The target was the beta-hydroxyacyl-ACP dehydratase of Companilactobacillus.

Target sequence: MTTKPENLIPQRYPFEFIDKFVRVEAGVEASAIKLISINEWFFSQDNPNNLIVPRPFVIEMMAQTGVGAILSLHEGENLNVFFGGIRNAMFFKDIVPGDVLNITVKMKKIKGKVGLGSGIVLRNEVVICKADLIFIIEG

Starting nanobody (VHH), numbered sequentially along the chain: EVQLVESGGGLVQPGGSLRLSCAASGGTFSVGAMGWFRQAPGKEREFVAAIGLMVGLTAYADSVKGRFTISADNSKNTAYLQMNSLKPEDTAVYYCAKKFVIRRFDWGQGTLVTVSS

Predicted structure:
């Protein structure tokens, strides 16, 4: 394994969007797990008493999970996947430190350069968030 | 394997501004996050700013919040750090880092920023 000397991982890098992919089915579905730590960057910045995960972070978690399903179809290709937007986002419950989130994105359609996915975030089998995700695939 | 090249460093007076660029090549730019770290002489490398590359969520160290702005242009595979109201304590080598979704960081070579009269 050849890495640059400066590729050492810093402590507490703020963007741990997901901890682990659980399942990746090419072009169909990806699922992942994220453990919400009290040490996440967004808990200690402007409002140290605000122990609620910001909604944009939740959307990023779903988007990054869905990219797993898209890129697995195009293994070996040098593709970029851009975020095209969200539709019908619903946030049912706040997410707090100690939560273990299960994120699943199912691809409804991948047609040409556009991917449409359905994202769901669960905590203990309870739906926390849903959204429809639009991905733009560029070769 | 993504290669990262920083640019835009230099000498600037206190109160001045600089814009750093980090161009990425050799991989999928749009996944994960891009960030900036800095290391002053005799100090440990510290976090400065980061941006999630799908949605664009940003994070800043308290010491730079309100003065620095991170952004990304995915069509150019480039991240930017706009540094305003610079202070002598901002003097450091600034490193760009790319974090993939799960795996590891790739680092640039660094660009020196010196803030002095």
């Amino acid at each position: 394994m050849t890495t640059k000397p400066e590729n050492l991982i810093p402590q507490r890098y703020p963007f741990e969007f997901i901890d682990k992919f659980v399942r990746v089915e090419a072009g169909v579905e990806a699922s992942a797990i994220k453990l919400i730590s009290i040490n996440e960057w967004f808990f200690s910045q402007d409002n140290p008493n605000n122990l609620i995960v910001p909604r944009p972070f939740v959307i990023e978690m779903m988007a990054q999970t869905g990219v797993g399903a898209i890129l697995s179809l195009h293994e070996g290709e040098n593709l970029n996947v851009f975020f095209g937007g969200i539709r019908n986002a619903m946030f049912f419950k706040d997410i707090v430190p100690g939560d273990v989130l299960n994120i699943t994105v199912k691809m409804k359609k991948i047609k040409g350069k556009v991917g449409l996915g359905s994202g769901i975030v669960l905590r203990n089998e309870v739906v926390i968030c849903k959204a429809d995700l639009i991905f733009i695939i560029e070769g | 394997e993504v290669q990262l090249v920083e640019s835009g460093g230099g000498l600037v007076q206190p109160g001045g501004s600089l814009r750093l660029s980090c161009a990425a090549s050799g991989g999928t730019f749009s996944v994960g996050a891009m960030g900036w770290f800095r290391q002053a002489p005799g100090k440990e490398r510290e976090f400065v700013a980061a941006i999630g590359l799908m949605v664009g969520l940003t994070a800043y160290a308290d010491s730079v919040k309100g003065r620095f702005t991170i952004s990304a242009d995915n069509s150019k595979n480039t991240a930017y750090l706009q540094m305003n109201s610079l202070k002598p304590e901002d003097t450091a080598v600034y490193y760009c880092a790319k974090k993939f979704v799960i795996r590891r960081f790739d680092w640039g070579q660094g660009t020196l920023v010196t803030v002095s009269s």

All structures described here, and all gains, losses and neutral effects, were computed rather than measured.

## Mutant 1: S30G and F105R

S30G replaced a CDR1 serine hydrogen-bonded to the backbone of target Val81, and F105R a CDR3 phenylalanine resting on target Ile9 and Tyr13. In the prediction, this mutant looked like a worse binder than the starting design. It could not be placed reliably on the target. Either the lost hydroxyl or the charge introduced at a nonpolar contact may have been responsible.

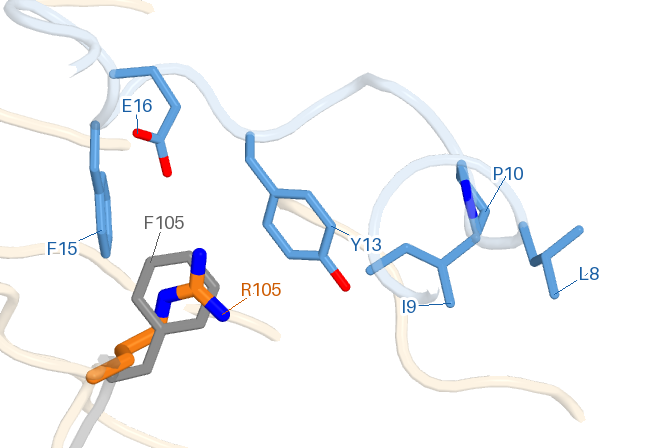
F105R near target Ile9 and Tyr13, with the old side chain gray, the new one orange and target residues blue. These views use one predicted model apiece and draw its polar contacts as dashes; the text counts only contacts that most of the models share.

## Mutant 2: V101L

V101L lengthened a CDR3 side chain that touched target Ile18, Phe21 and Gln64. Predicted binding was steady, and the starting design remained the current lead. Leu101 kept the latter two contacts but lost Ile18. Binder Phe100 gained target Leu71 while binder Met54 lost Gln64, so the changes may have offset one another.

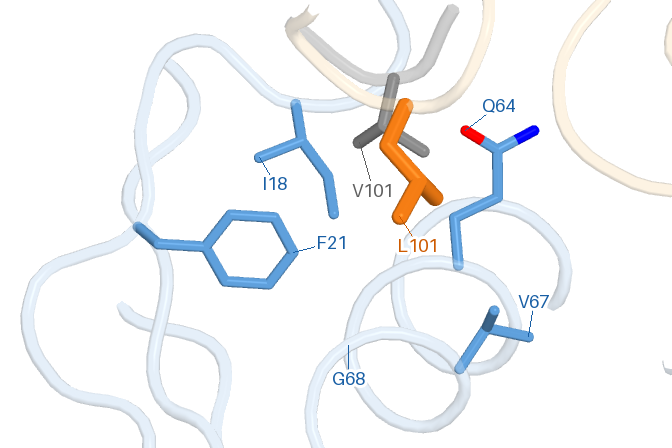
V101L beside target Ile18, Phe21 and Gln64.

## Mutant 3: S30Y

This mutant examined S30Y, at the serine bonded to the backbone of target Val81. The substitution diminished predicted binding and was not kept. No dependable complex emerged, possibly because the site lacked room for an aromatic ring.

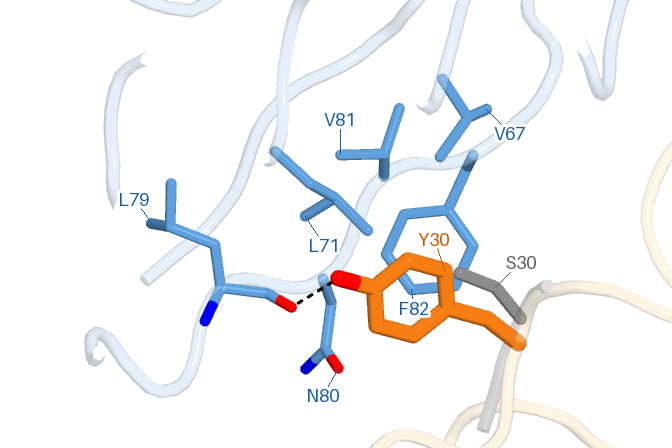
S30Y among target Leu79, Asn80 and Val81.

## Mutant 4: F29Y

F29Y added a hydroxyl to a CDR1 residue whose backbone hydrogen-bonded to target Asn80. Binding was expected to hold, and the current lead was unchanged. Tyr29 preserved the bond, although binder Phe105 lost target Tyr13. A main-chain interaction was presumably indifferent to this small change in the ring.

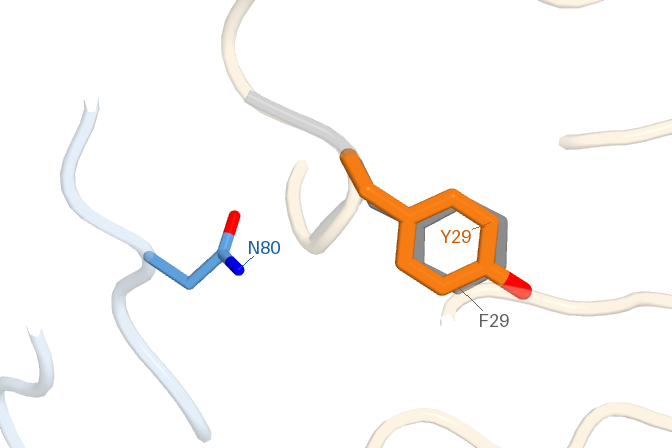
F29Y beside target Asn80.

## Mutant 5: L53N

L53N placed an amide in CDR2, where leucine had only grazed target Glu60 and Gln64. As modelled, the mutant appeared to be a worse binder than the current lead, and its position on the target was uncertain. Such marginal contacts did not explain the loss, although the leucine may have supported the loop's shape.

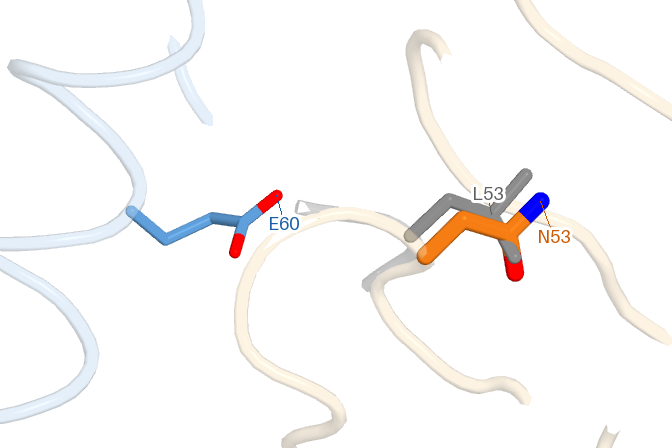
L53N beside target Glu60.

## Mutant 6: A50W and I51F

A50W and I51F enlarged adjacent CDR2 residues, of which Ala50 lay against target Phe15 and Ile51 scarcely reached it. For this pair, computed binding was lower, and neither was retained. No reliable binding mode was found. Crowding at the interface or within the nanobody was a plausible cause.

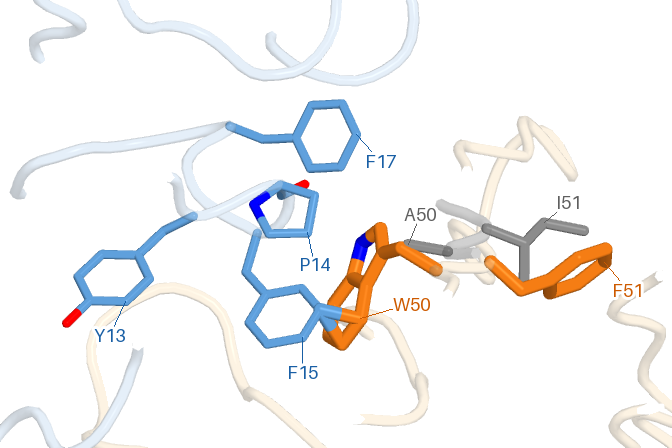
A50W and I51F near target Pro14, Phe15 and Phe17.

## Mutant 7: L57P

L57P altered a CDR2 leucine that contacted target Phe15, Trp41 and Phe57. Predicted binding was enhanced, and the mutant became the current lead. The nanobody shifted, bringing its Pro57 against target Pro56, Phe57 and Glu60. The backbone of binder Leu53 gained a hydrogen bond to Glu60, and binder Trp107 reached target Pro5. Proline restricts backbone rotation and may have favored a turn suited to binding the glutamate.

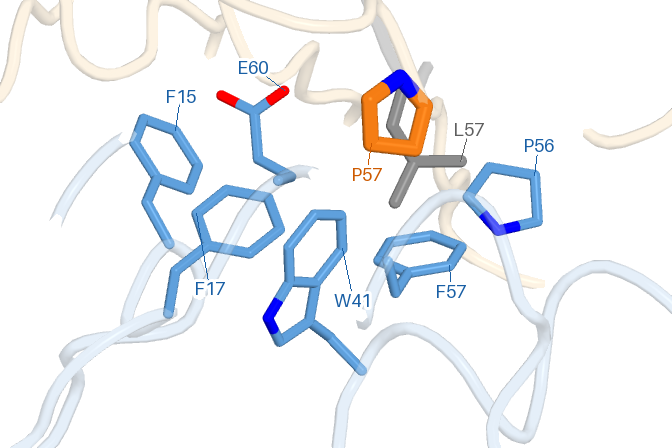
L57P with target Trp41, Pro56, Phe57 and Glu60.

## Mutant 8: M54R

M54R replaced a CDR2 methionine that bonded through its backbone to target Glu60 and lay among target Ala63, Gln64, Val67, Phe82, Phe83 and Phe135. Binding was expected to fall sharply, and the substitution was discarded. The mutant had no well-defined placement, probably because this largely hydrophobic pocket could not accommodate a long, charged side chain.

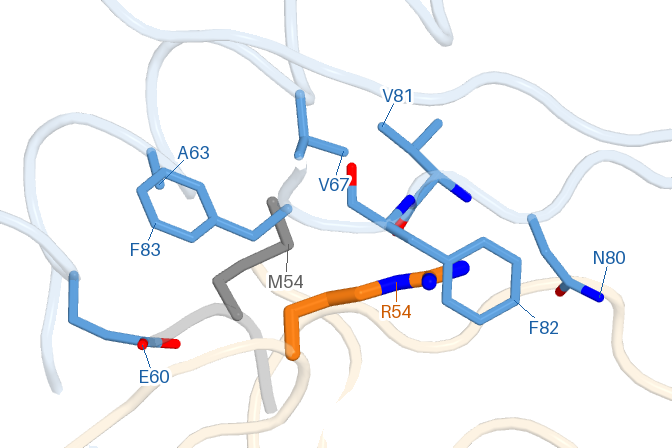
M54R, laid onto the earlier design's pose, among target Ala63, Val67, Phe82 and Phe83.

## Mutant 9: K99R

K99R exchanged one basic residue for another in CDR3, where lysine touched target Glu16. In the prediction, this mutant looked like a better binder than the current lead, which it replaced. Arg99 contacted target Tyr13 and Phe15 as well as Glu16, although binder Trp107 lost target Pro5. The flat guanidinium group probably suited the aromatic surface while keeping a positive charge near the glutamate.

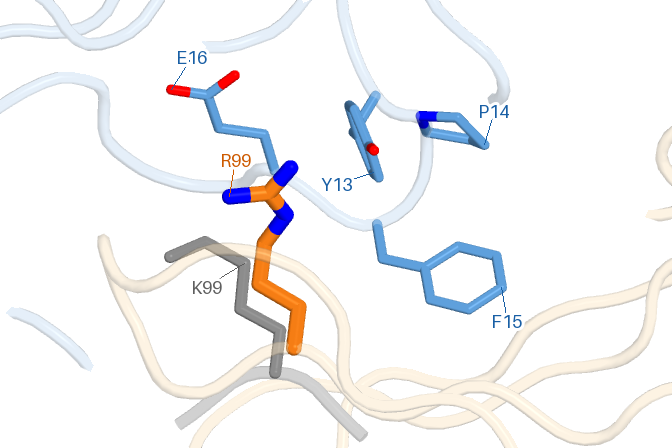
K99R against target Tyr13, Phe15 and Glu16.

## Mutant 10: G52T and R99G

G52T enlarged a CDR2 glycine in faint contact with target Phe17 and Glu60, while R99G removed the side chain lying on target Tyr13, Phe15 and Glu16. Predicted binding was far lower, and the current lead stood. No convincing complex was obtained. Loss of the arginine contacts, strain from the threonine, or both could have accounted for this.

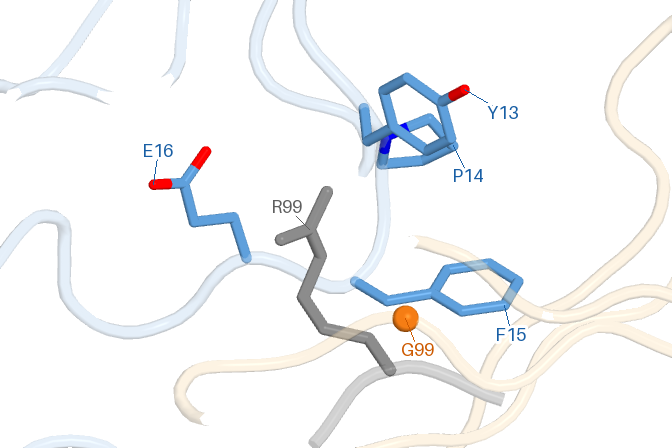
R99G, laid onto the earlier design's pose, beside target Tyr13, Phe15 and Glu16.

## Mutant 11: M54L

M54L changed the methionine in the target pocket that included Ala63, Val67, Val81, Phe82, Phe83 and Phe135. Computed binding was essentially unaffected, so the current lead was retained. Leu54 kept the backbone bond to target Glu60 and much of the packing, gaining target Gln64 but losing Phe82 and Phe135. Binder Lys65 gained a salt bridge to target Asp46, and binder Ala59 lost target Phe42. The pocket apparently accepted another hydrophobic residue of similar size.

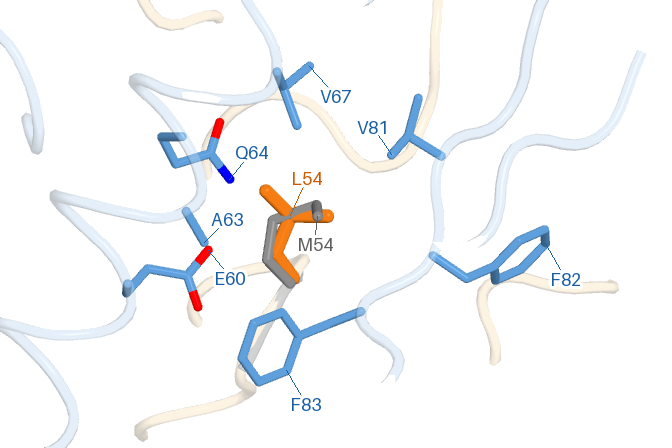
M54L among target Ala63, Val67, Val81 and Phe83.

## Mutant 12: S30P and L53E

S30P removed the hydroxyl bonded to target Val81, and L53E added a charge where the binder's backbone bonded to target Glu60. Binding was expected to fall, and the pair was not kept. Pro30 touched target Leu71 instead, while Glu53 preserved the backbone bond. Among other changes, binder Arg99 gained a salt bridge to target Glu16, but framework contacts with target Pro14 and Phe15 were lost. The missing hydrogen bond or repulsion between binder Glu53 and target Glu60 may have contributed.

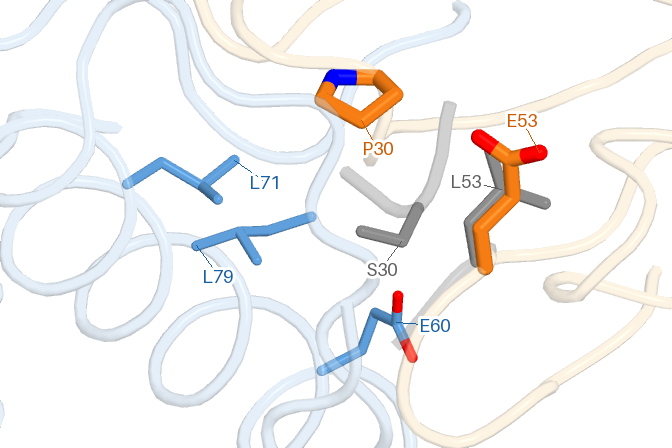
S30P and L53E near target Glu60, Leu71 and Leu79, with the old binder laid onto the new pose.

## Mutant 13: M54L and I102G

M54L, in the hydrophobic pocket, was combined with I102G, which removed a CDR3 side chain resting on target Ile18 and Phe21. As modelled, the mutant appeared to be a better binder and became the current lead. Leu54 occupied the pocket, whereas Gly102 only brushed target Glu16, Ile18 and Asp19. Binder Phe37 and Ala59 lost target Pro14 and Phe42, respectively. Because M54L alone had been neutral, the gain seemed to depend on I102G, by itself or together with the leucine. The contacts did not explain it, though glycine may have relaxed the loop.

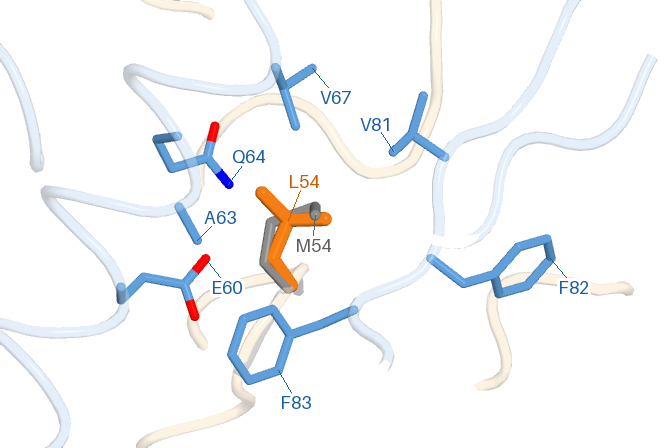
M54L with target Gln64, Val67, Phe82 and Phe83.

## Mutant 14: L54M and P57L

L54M restored methionine in the pocket, and P57L restored leucine where proline met target Pro56, Phe57 and Glu60. Predicted binding was far lower, and neither reversion was kept. Met54 regained target Phe135, while binder Leu57 touched only target Trp41 and Phe57. Among other changes, binder Ser30 lost its backbone bond to target Gln64. Since methionine and leucine had been interchangeable at position 54, removal of the proline was the likelier cause.

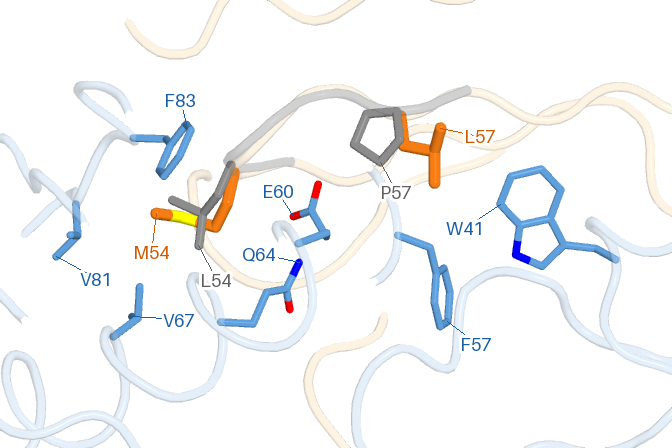
L54M and P57L with target Trp41, Phe57, Glu60 and Phe83.

## Mutant 15: S30A and G56T

This mutant examined S30A, at the serine hydrogen-bonded to target Gln64, Asn80 and Val81, together with G56T, at a CDR2 glycine bonded to target Glu60. Computed binding was about the same, and the current lead stood. The backbone bonds to Gln64 and Glu60 survived, Ala30 lay against Val81, and binder Phe37 regained target Pro14. This packing may have compensated for the lost hydroxyl.

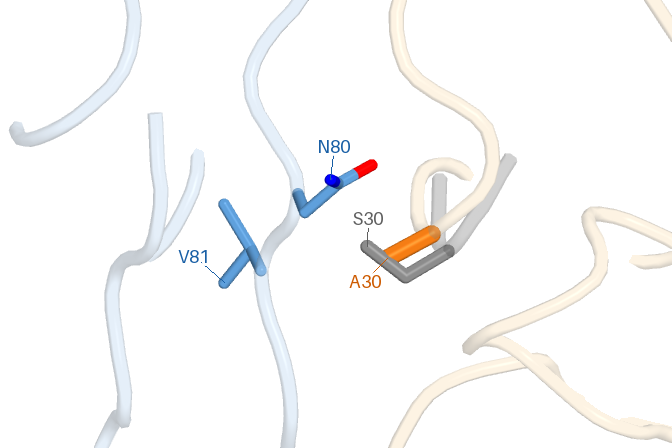
S30A beside target Asn80 and Val81.

## Mutant 16: S30N and G56K

S30N and G56K replaced the same serine, bonded to target Gln64, Asn80 and Val81, and the same glycine, bonded to target Glu60. Binding was expected to fall, and both were discarded. Lys56 kept its backbone bond, but Asn30 merely touched Asn80. Binder Thr28 lost target Leu71, while binder Val31 gained target Val67. The larger amide may have displaced CDR1, although an effect of the lysine could not be excluded.

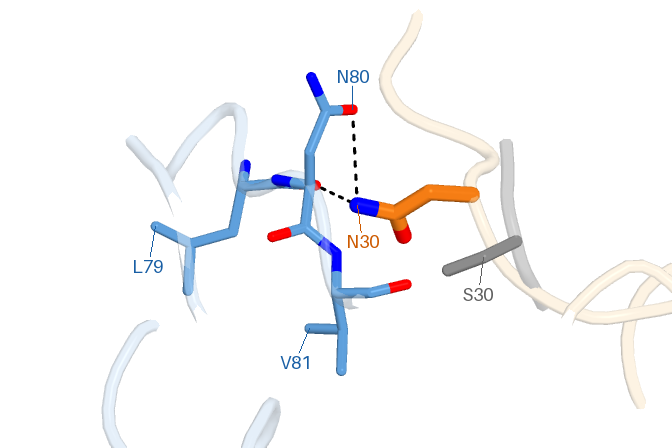
S30N beside target Leu79, Asn80 and Val81.

## Mutant 17: I51F

I51F enlarged a CDR2 residue with no persistent target contact. In the prediction, the mutant looked like a far worse binder than the current lead, and it could not be positioned with confidence. Contacts offered no explanation. This position usually faces the nanobody core, so the ring may have distorted CDR2 from within.

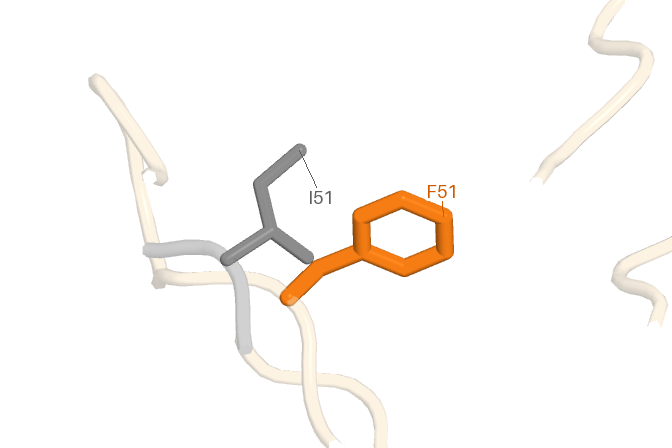
I51F, with no target residue close enough to be drawn.

## The final design and the target's preferences

The best design was mutant 13, carrying M54L, L57P, K99R and I102G. It was predicted to bind far better than the starting design, with a confidently modelled interface.

Final sequence: EVQLVESGGGLVQPGGSLRLSCAASGGTFSVGAMGWFRQAPGKEREFVAAIGLLVGPTAYADSVKGRFTISADNSKNTAYLQMNSLKPEDTAVYYCAKRFVGRRFDWGQGTLVTVSS

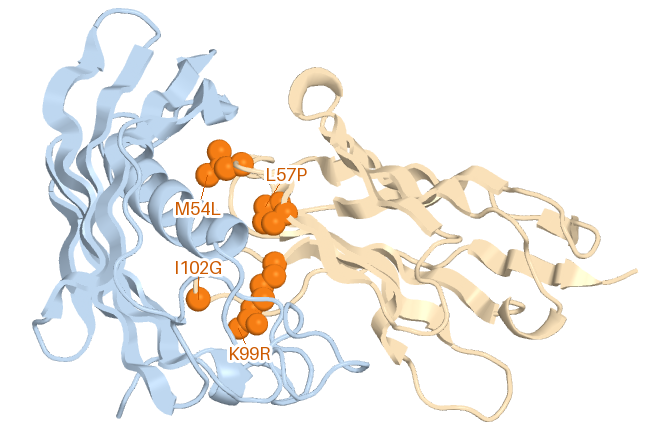
The final complex, with the target pale blue, the binder pale orange and the side chains that differ from the start as orange spheres.

The predictions favored a CDR2 whose backbone, from residues 53 to 57, wrapped around target Glu60, with hydrogen bonds from 53 to 56 and proline at 57. Leucine or methionine at 54 suited the pocket around target Val67 and Phe83. In CDR3, they favored arginine at 99 against target Tyr13, Phe15 and Glu16, valine or leucine at 101 against target Phe21, and glycine at 102 in combination with Leu54. Binder Phe37, Phe47, Ala50 and Phe105 covered the aromatic patch around target Phe15. In CDR1, serine at 30 supplied hydrogen bonds, although alanine was tolerated alongside G56T.

The predictions disfavored arginine at binder position 54, aromatic bulk at 30 or 51, and asparagine at 53. The other unfavorable substitutions occurred only in pairs, so their individual costs remained unresolved.